# Nanobody mutations against a DUF5615 domain-containing protein

The target was a DUF5615 domain-containing protein from an unclassified Cenarchaeum.

Target sequence: MGTSVLVDAQTKGWGTDNEEQIRQAYTDVKYVGESPNLPSDSSDHVIASYCLDNDCDLLTQDKKAYTPWLDQGVDKVHISIFSRGKQTIYLVQKA

Starting nanobody, numbered sequentially rather than by an antibody scheme: DVQLVESGGGLVQPGGSLRLSCAASESLSRFYTMAWYRQGPGEQRELVAVITNTGFTHYADSVKGRFTISRDNAKNMVYLLMSNLRPEDTAVYYCNRLDKSPWGQGTQVTVSS

Folding the sequences together gives this model.
Amino acid sequence: MGTSVLVDAQTKGWGTDNEEQIRQAYTDVKYVGESPNLPSDSSDHVIASYCLDNDCDLLTQDKKAYTPWLDQGVDKVHISIFSRGKQTIYLVQKA
Amino acid sequence: DVQLVESGGGLVQPGGSLRLSCAASESLSRFYTMAWYRQGPGEQRELVAVITNTGFTHYADSVKGRFTISRDNAKNMVYLLMSNLRPEDTAVYYCNRLDKSPWGQGTQVTVSS
Repeated sequence: MGTSVLVDAQTKGWGTDNEEQIRQAYTDVKYVGESPNLPSDSSDHVIASYCLDNDCDLLTQDKKAYTPWLDQGVDKVHISIFSRGKQTIYLVQKA
Repeated sequence: DVQLVESGGGLVQPGGSLRLSCAASESLSRFYTMAWYRQGPGEQRELVAVITNTGFTHYADSVKGRFTISRDNAKNMVYLLMSNLRPEDTAVYYCNRLDKSPWGQGTQVTVSS
């Protein structure tokens, strides 16, 4: 039984370069745009709904990416810093 | 497990319209996402349209402006309204919870050339 995370389209470059670090925390790593389920132009709300349906966390450079999760009716959403560097990578999780 | 039963397919001429229906065995309000997929002869199943529980949608480029996905949670139904159909839309159409087993039998849409 693994923990799943989705890397959004704008974070894909960082994600592929740092996949070993991601896999220290997650056994299932997915990328927006590399699945027929989530084309690279998927809206933030579709991405949030996917994550909620699949118990999947989100890695993103957008600190406000939690907002569509709340719009879908989730009571609490956690956001934390996953990695600091040239760009800050946030982790969005359902509480 | 939720059971999804697709219907509404058939044979149509190019330029025609069809409305596909998907009946769910459980309340659709339990799911954030519903989708339609299609699979043509010898092809892999591809995503056609997505709708969230709050009404946000996404469409494959090949169907934008021609297809409309909708859901009726009160009736436990998801719909795909297909307009201006083309021969390349010929496929078996499936309703699903964003690529989750099990899949239904689908409904065949054939657009005559």

Every structure and outcome here is a computational prediction, and none comes from an assay.

## T33E

Let's begin in the binder's CDR1, with T33E. This mutant was predicted to bind more weakly than the starting design. T33 had hydrogen-bonded to the target's D53 through both side chain and backbone. Glutamate gave no reliable pose, plausibly because it brought a negative charge up against that aspartate.

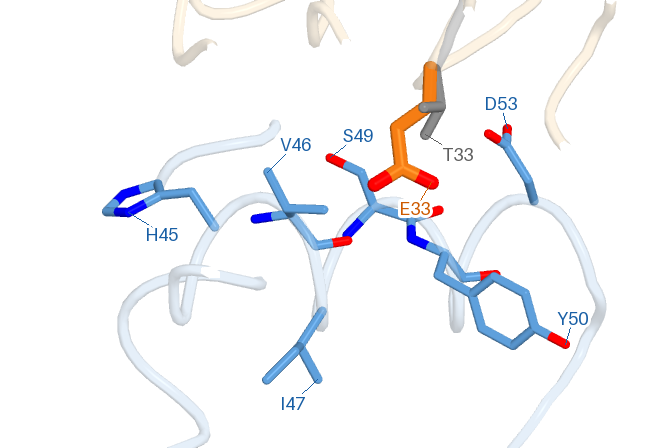
T33E laid onto the earlier design's pose, with the old side chain gray, the new one orange, and target residues including S49, Y50 and D53 blue. Here and below, any dashes link polar atoms that lie close in one sampled model; a bond that most other predictions lack is treated as absent in the text.

## Y32V and F56I

Pairing Y32V in CDR1 with F56I in CDR2 was inferior by the score. The binder's Y32 had lain against the target's helical S49, L52, D53 and Q72, with a backbone hydrogen bond to D53, while F56 rested on target H45. The mutant could not be placed confidently. Smaller, branched side chains may have covered less surface, but we cannot apportion the blame.

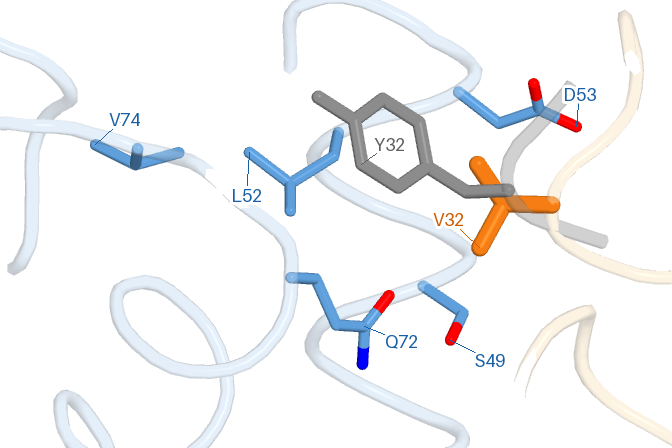
Y32V with target S49, L52, D53, Q72 and V74.

## L98Q

With L98Q, in CDR3, the score was about unchanged. Glutamine kept leucine's packing against target Y50 and added a hydrogen bond to the backbone of target N37. Perhaps that bond only repaid the cost of taking an amide out of water. The starting design remained the running best.

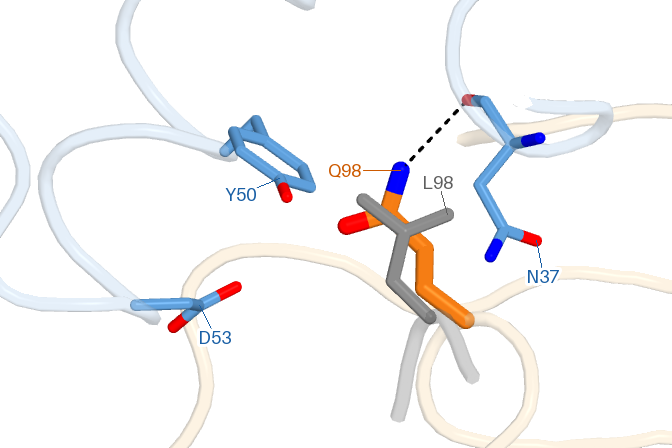
L98Q with target N37, Y50 and D53.

## Y32D

Y32D gave a mutant predicted to bind more weakly. It had no trustworthy pose, so we can only infer why: aspartate gave up the ring that covered target L52 and its neighbors, and put a like charge near target D53.

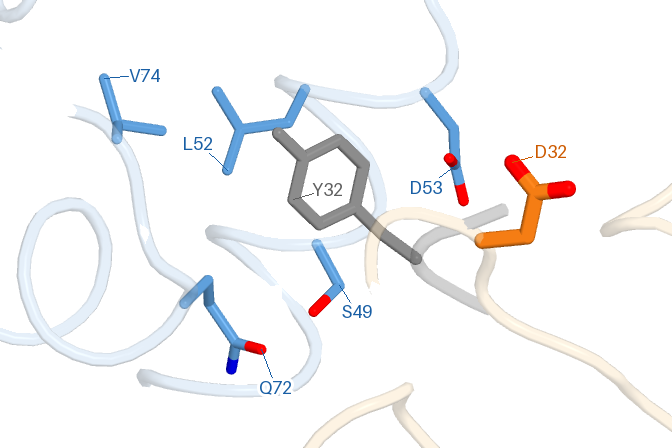
Y32D laid onto the earlier design's pose, with target S49, L52, D53 and Q72.

## L98W

L98W was superior by the score and became the running best. Where leucine had packed only on target Y50, tryptophan also reached N37, L38 and D53, and hydrogen-bonded to D53. Its broad indole, with an NH to donate, seemed well suited to spanning the target's loop and helix. Elsewhere, binder T33 gained a hydrogen bond to target S49, while framework L47 lost touch with target P39.

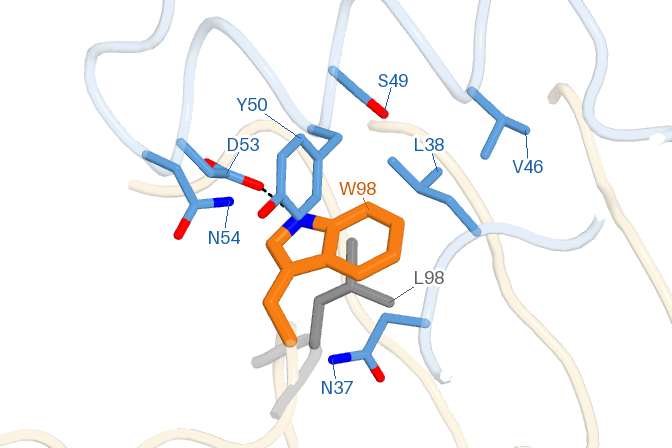
L98W with target N37, L38, Y50 and D53.

## T52L and T57V

Two CDR2 mutations, T52L and T57V, together were predicted to bind far more weakly than the running best. Binder T52 had sat against target V46 and S49, whereas T57 only grazed V46. No dependable pose emerged. Crowding by leucine was one possibility, but both mutations removed a hydroxyl, and this mutant could not separate their effects.

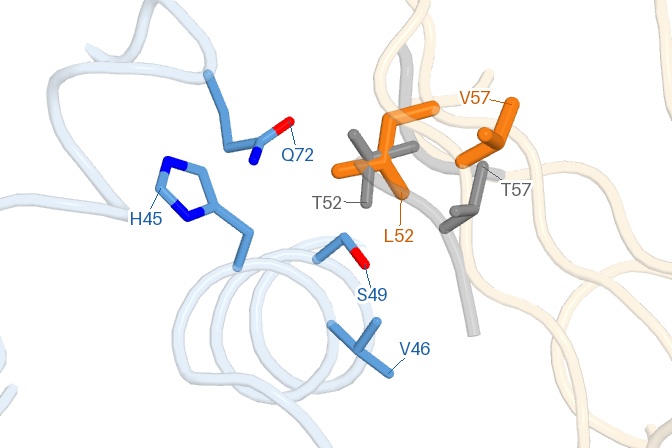
T52L and T57V with target H45, V46, S49 and Q72.

## W98F

Back in CDR3, W98F proved inferior by the score. Phenylalanine packed on target L38, V46 and Y50, but lost tryptophan's contacts with N37 and D53, including the hydrogen bond. Binder L47 shifted from target N37 to P39, and hydrogen bonds from binder Y37 to target N37 and from binder N53 to the target's Q72 backbone disappeared. An aromatic ring alone was apparently not enough, so W98 stayed.

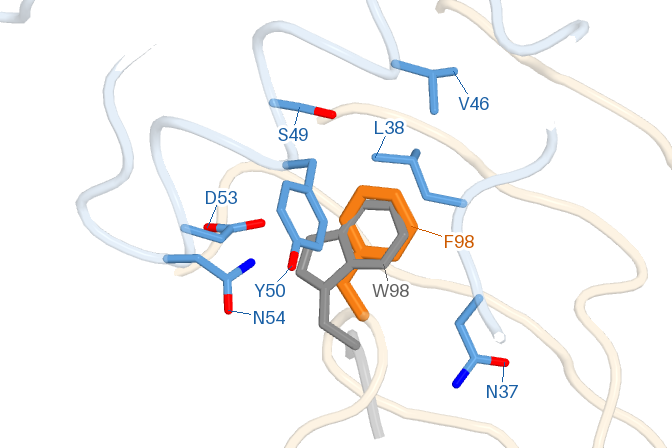
W98F with target N37, L38, V46, Y50 and D53.

## T54K

T54K, in CDR2, left predicted binding about the same. Threonine's hydrogen bond to target Q72 gave way to lysine packing against that residue. The exchange looked roughly even, and the running best kept its threonine.

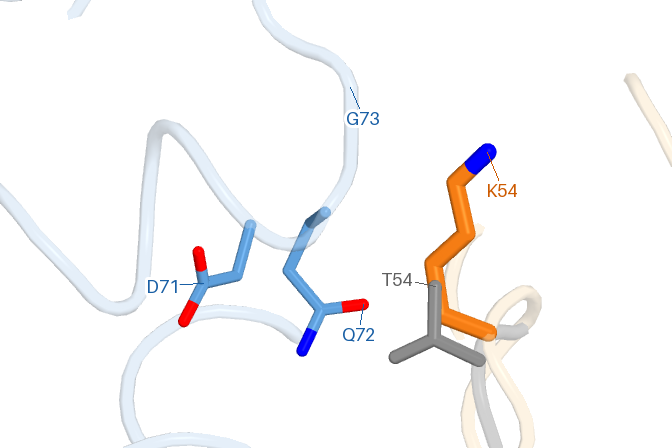
T54K with target D71, Q72 and G73.

## H58D

The CDR2 mutant H58D was predicted to bind more tightly. Histidine had leaned on P39 and D41 in a target loop. Aspartate instead hydrogen-bonded to both the backbone and side chain of S43, and packed against S43 and V46. Binder T52 also gained contact with target Q72. A short carboxylate is a good acceptor for a backbone NH and a serine hydroxyl, which may explain the gain. The running best now carried W98 and D58.

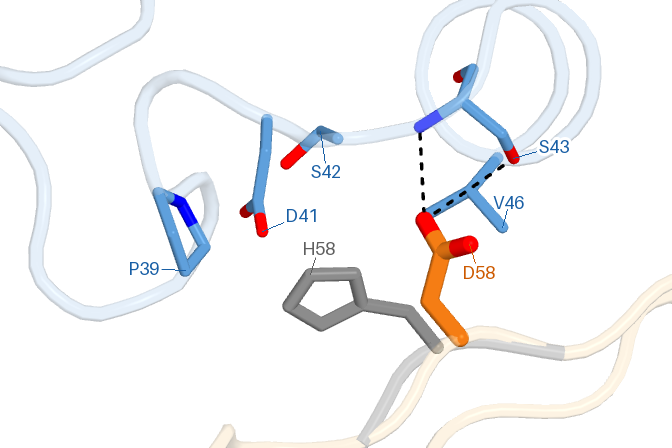
H58D with target P39, D41, S43 and V46.

## Y32W and V50E

Combining Y32W in CDR1 with V50E in CDR2 was far inferior by the score. Binder Y32 had by now extended its packing to target V74, and binder V50 lay against target V46. The mutant had no credible pose. An oversized ring or a charge pressed against valine could each have been responsible.

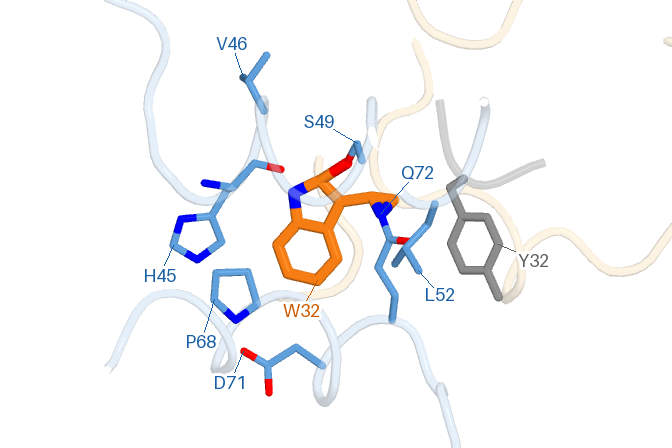
Y32W with target S49, L52, D71 and Q72.

## Y32D

Y32D, now made in the current running best, was predicted to bind far more weakly. Again no convincing pose replaced tyrosine's broad contact. The gains at binder positions 58 and 98 evidently could not make up for a short acid here.

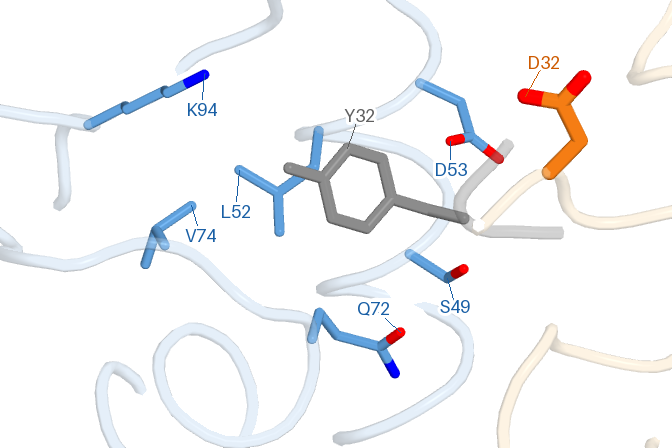
Y32D with target S49, L52, D53, Q72 and V74.

## Y32S

By the score, Y32S was far inferior. Serine only brushed target D53, losing tyrosine's packing and backbone hydrogen bond. Binder T52 also came away from target V46 and S49, and binder N53 lost its bond to the target's Q72 backbone. Since serine is neutral, charge could not be the whole story at this position; the ring may have helped seat CDR2 as well.

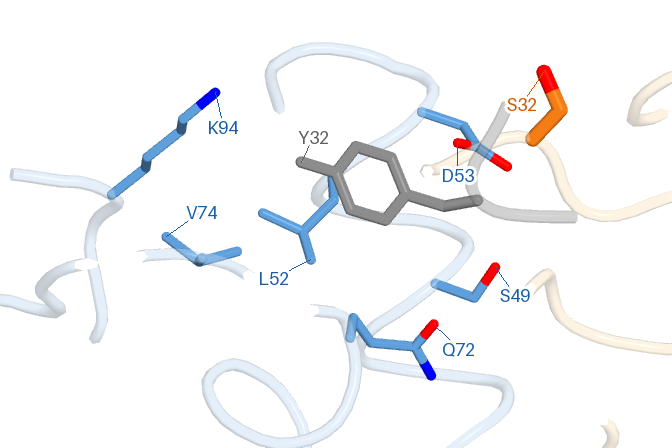
Y32S with target S49, L52, D53, Q72 and V74.

## Y32F

For Y32F, predicted binding was much weaker. Yet phenylalanine kept the same packing on target S49, L52, D53, Q72 and V74, and the backbone hydrogen bond to D53. The missing hydroxyl seemed to matter, but the contacts did not explain why.

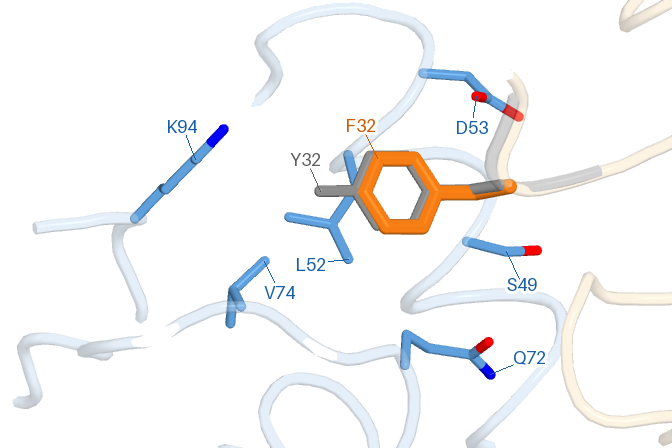
Y32F with target S49, L52, D53, Q72 and V74.

## V50I

V50I, in CDR2, came out far inferior by the score. Isoleucine still touched target V46, as valine had. However, binder T52 lost its packing on target Q72, T54 its hydrogen bond to Q72, and D58 its packing on target S43. One extra carbon may have wedged CDR2 away from a snug fit.

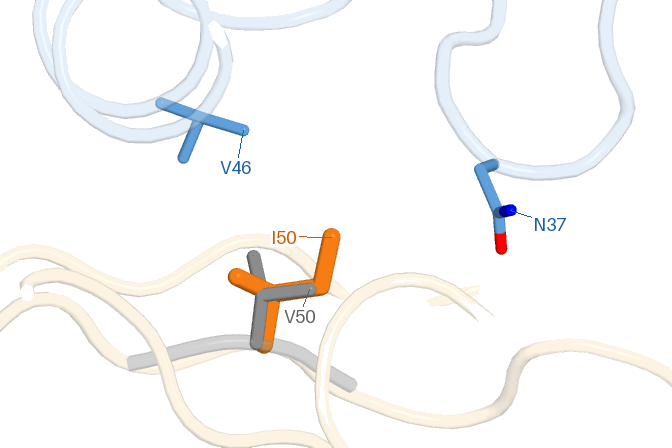
V50I with target N37 and V46.

## D58T

The D58T mutant was predicted to bind much more weakly. Threonine packed on target P39, S42 and V46, but made neither of aspartate's hydrogen bonds to S43. Binder W98 picked up target N54, while binder T52 lost Q72. As with histidine, packing at this position seemed a poor substitute for bonding to S43.

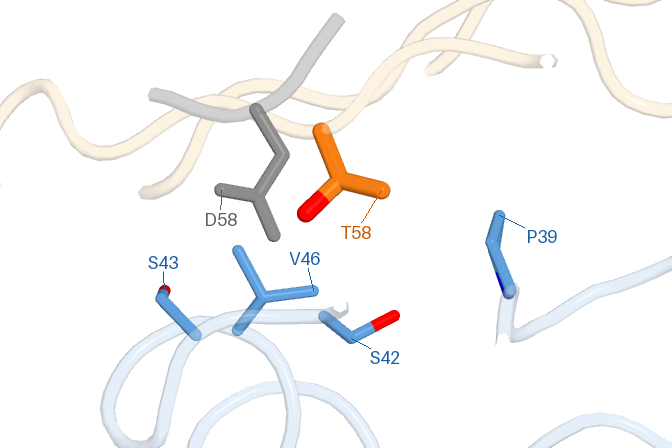
D58T with target P39, S42, S43 and V46.

## T52L

On its own, T52L was far inferior by the score. Threonine had nestled among target V46, S49 and Q72, hydrogen-bonding to Q72. Leucine lay against H45 and S49 instead. Binder V50 lost target V46, and binder N53 and T54 both lost their hydrogen bonds to Q72. That suggested a tight site suited to a small, polar side chain.

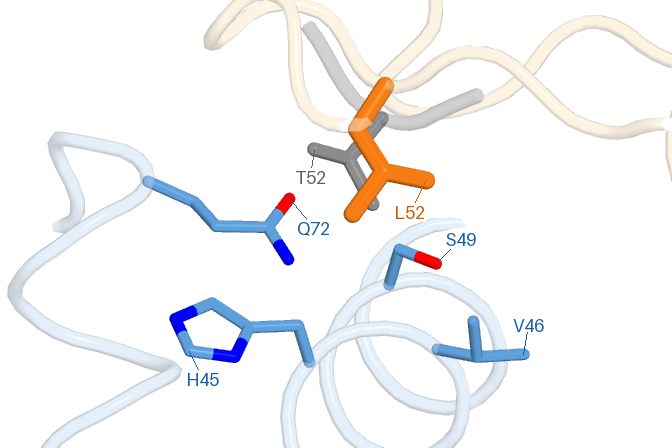
T52L with target H45, V46, S49 and Q72.

## Y32P

With Y32P, the prediction was for far weaker binding, and the pose could not be established. Proline removed the ring that lay across the target's helices. It also lacks a backbone NH and restricts the chain, so it may have disrupted CDR1's backbone bonding to target D53.

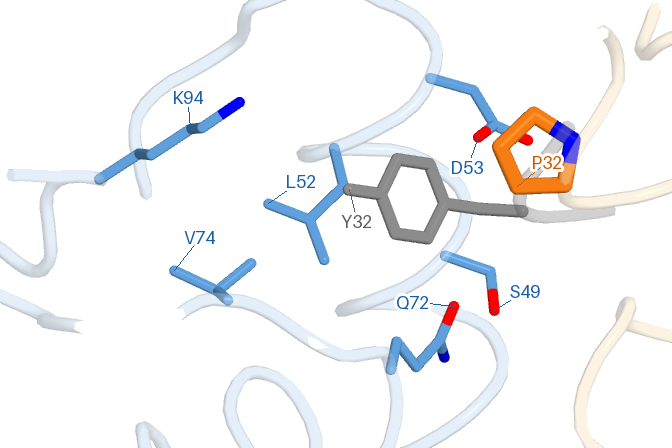
Y32P with target S49, L52, D53, Q72 and V74.

## F31I and N53R

F31I in CDR1 and N53R in CDR2 were together superior by the score and became the running best. Isoleucine, like phenylalanine, only skimmed target D53, and arginine kept asparagine's hydrogen bond to the target's Q72 backbone. The new bonds arose nearby, from the backbone of binder Y32 to target S49 and from binder T54 to the backbone of target D71. The loops may have settled more favorably, but neither mutation could be credited alone.

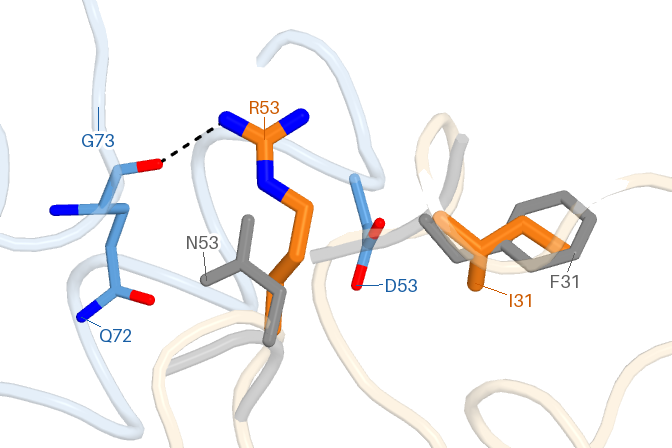
N53R and F31I with target D53, Q72 and G73.

## T33W

T33W, in CDR1, was predicted to bind far more weakly, so threonine stayed. It had been hydrogen-bonding to target S49 and D53, with its backbone also bonded to D53. Tryptophan yielded no reliable pose. Like glutamate, it was larger and lacked the hydroxyl, so it probably fitted poorly against the helix.

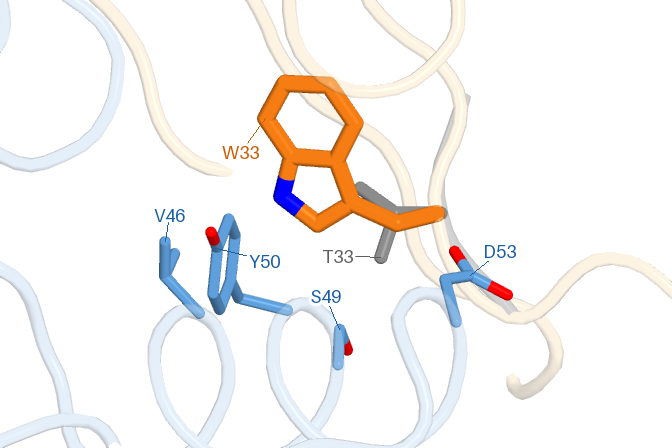
T33W with target V46, S49, Y50 and D53.

## What this target wants from a binder

The overall best carried F31I, N53R, H58D and L98W. It was far superior to the starting design by the score, with a confidently predicted interface.

Final sequence: DVQLVESGGGLVQPGGSLRLSCAASESLSRIYTMAWYRQGPGEQRELVAVITRTGFTDYADSVKGRFTISRDNAKNMVYLLMSNLRPEDTAVYYCNRWDKSPWGQGTQVTVSS

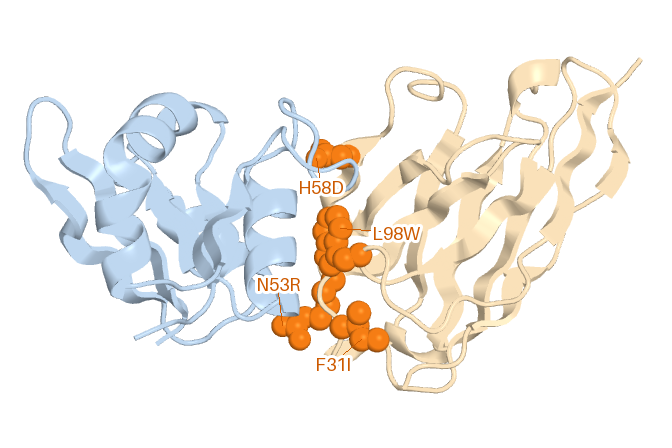
The whole final complex, with the target pale blue, the binder pale orange and side chains that differ from the start as orange spheres.

So what did the predictions favor? Along the target helix bearing S49, Y50 and D53, they favored tyrosine at binder position 32, a small hydroxyl-bearing threonine at 33, and tryptophan at 98, which reached the N37 loop while bonding to D53. In CDR2, they favored a compact valine at 50 against target V46, threonine at 52 beside Q72, and aspartate at 58 to bond with S43. Position 54 tolerated lysine, and I31 and R53 were favored as a pair.

The predictions argued against acids near target D53, extra bulk at binder positions 33, 50 and 52, and giving up the hydrogen bonds at 58 and 98. Above all, they favored keeping Y32, where even phenylalanine, with the same modelled contacts, was predicted to bind far more weakly.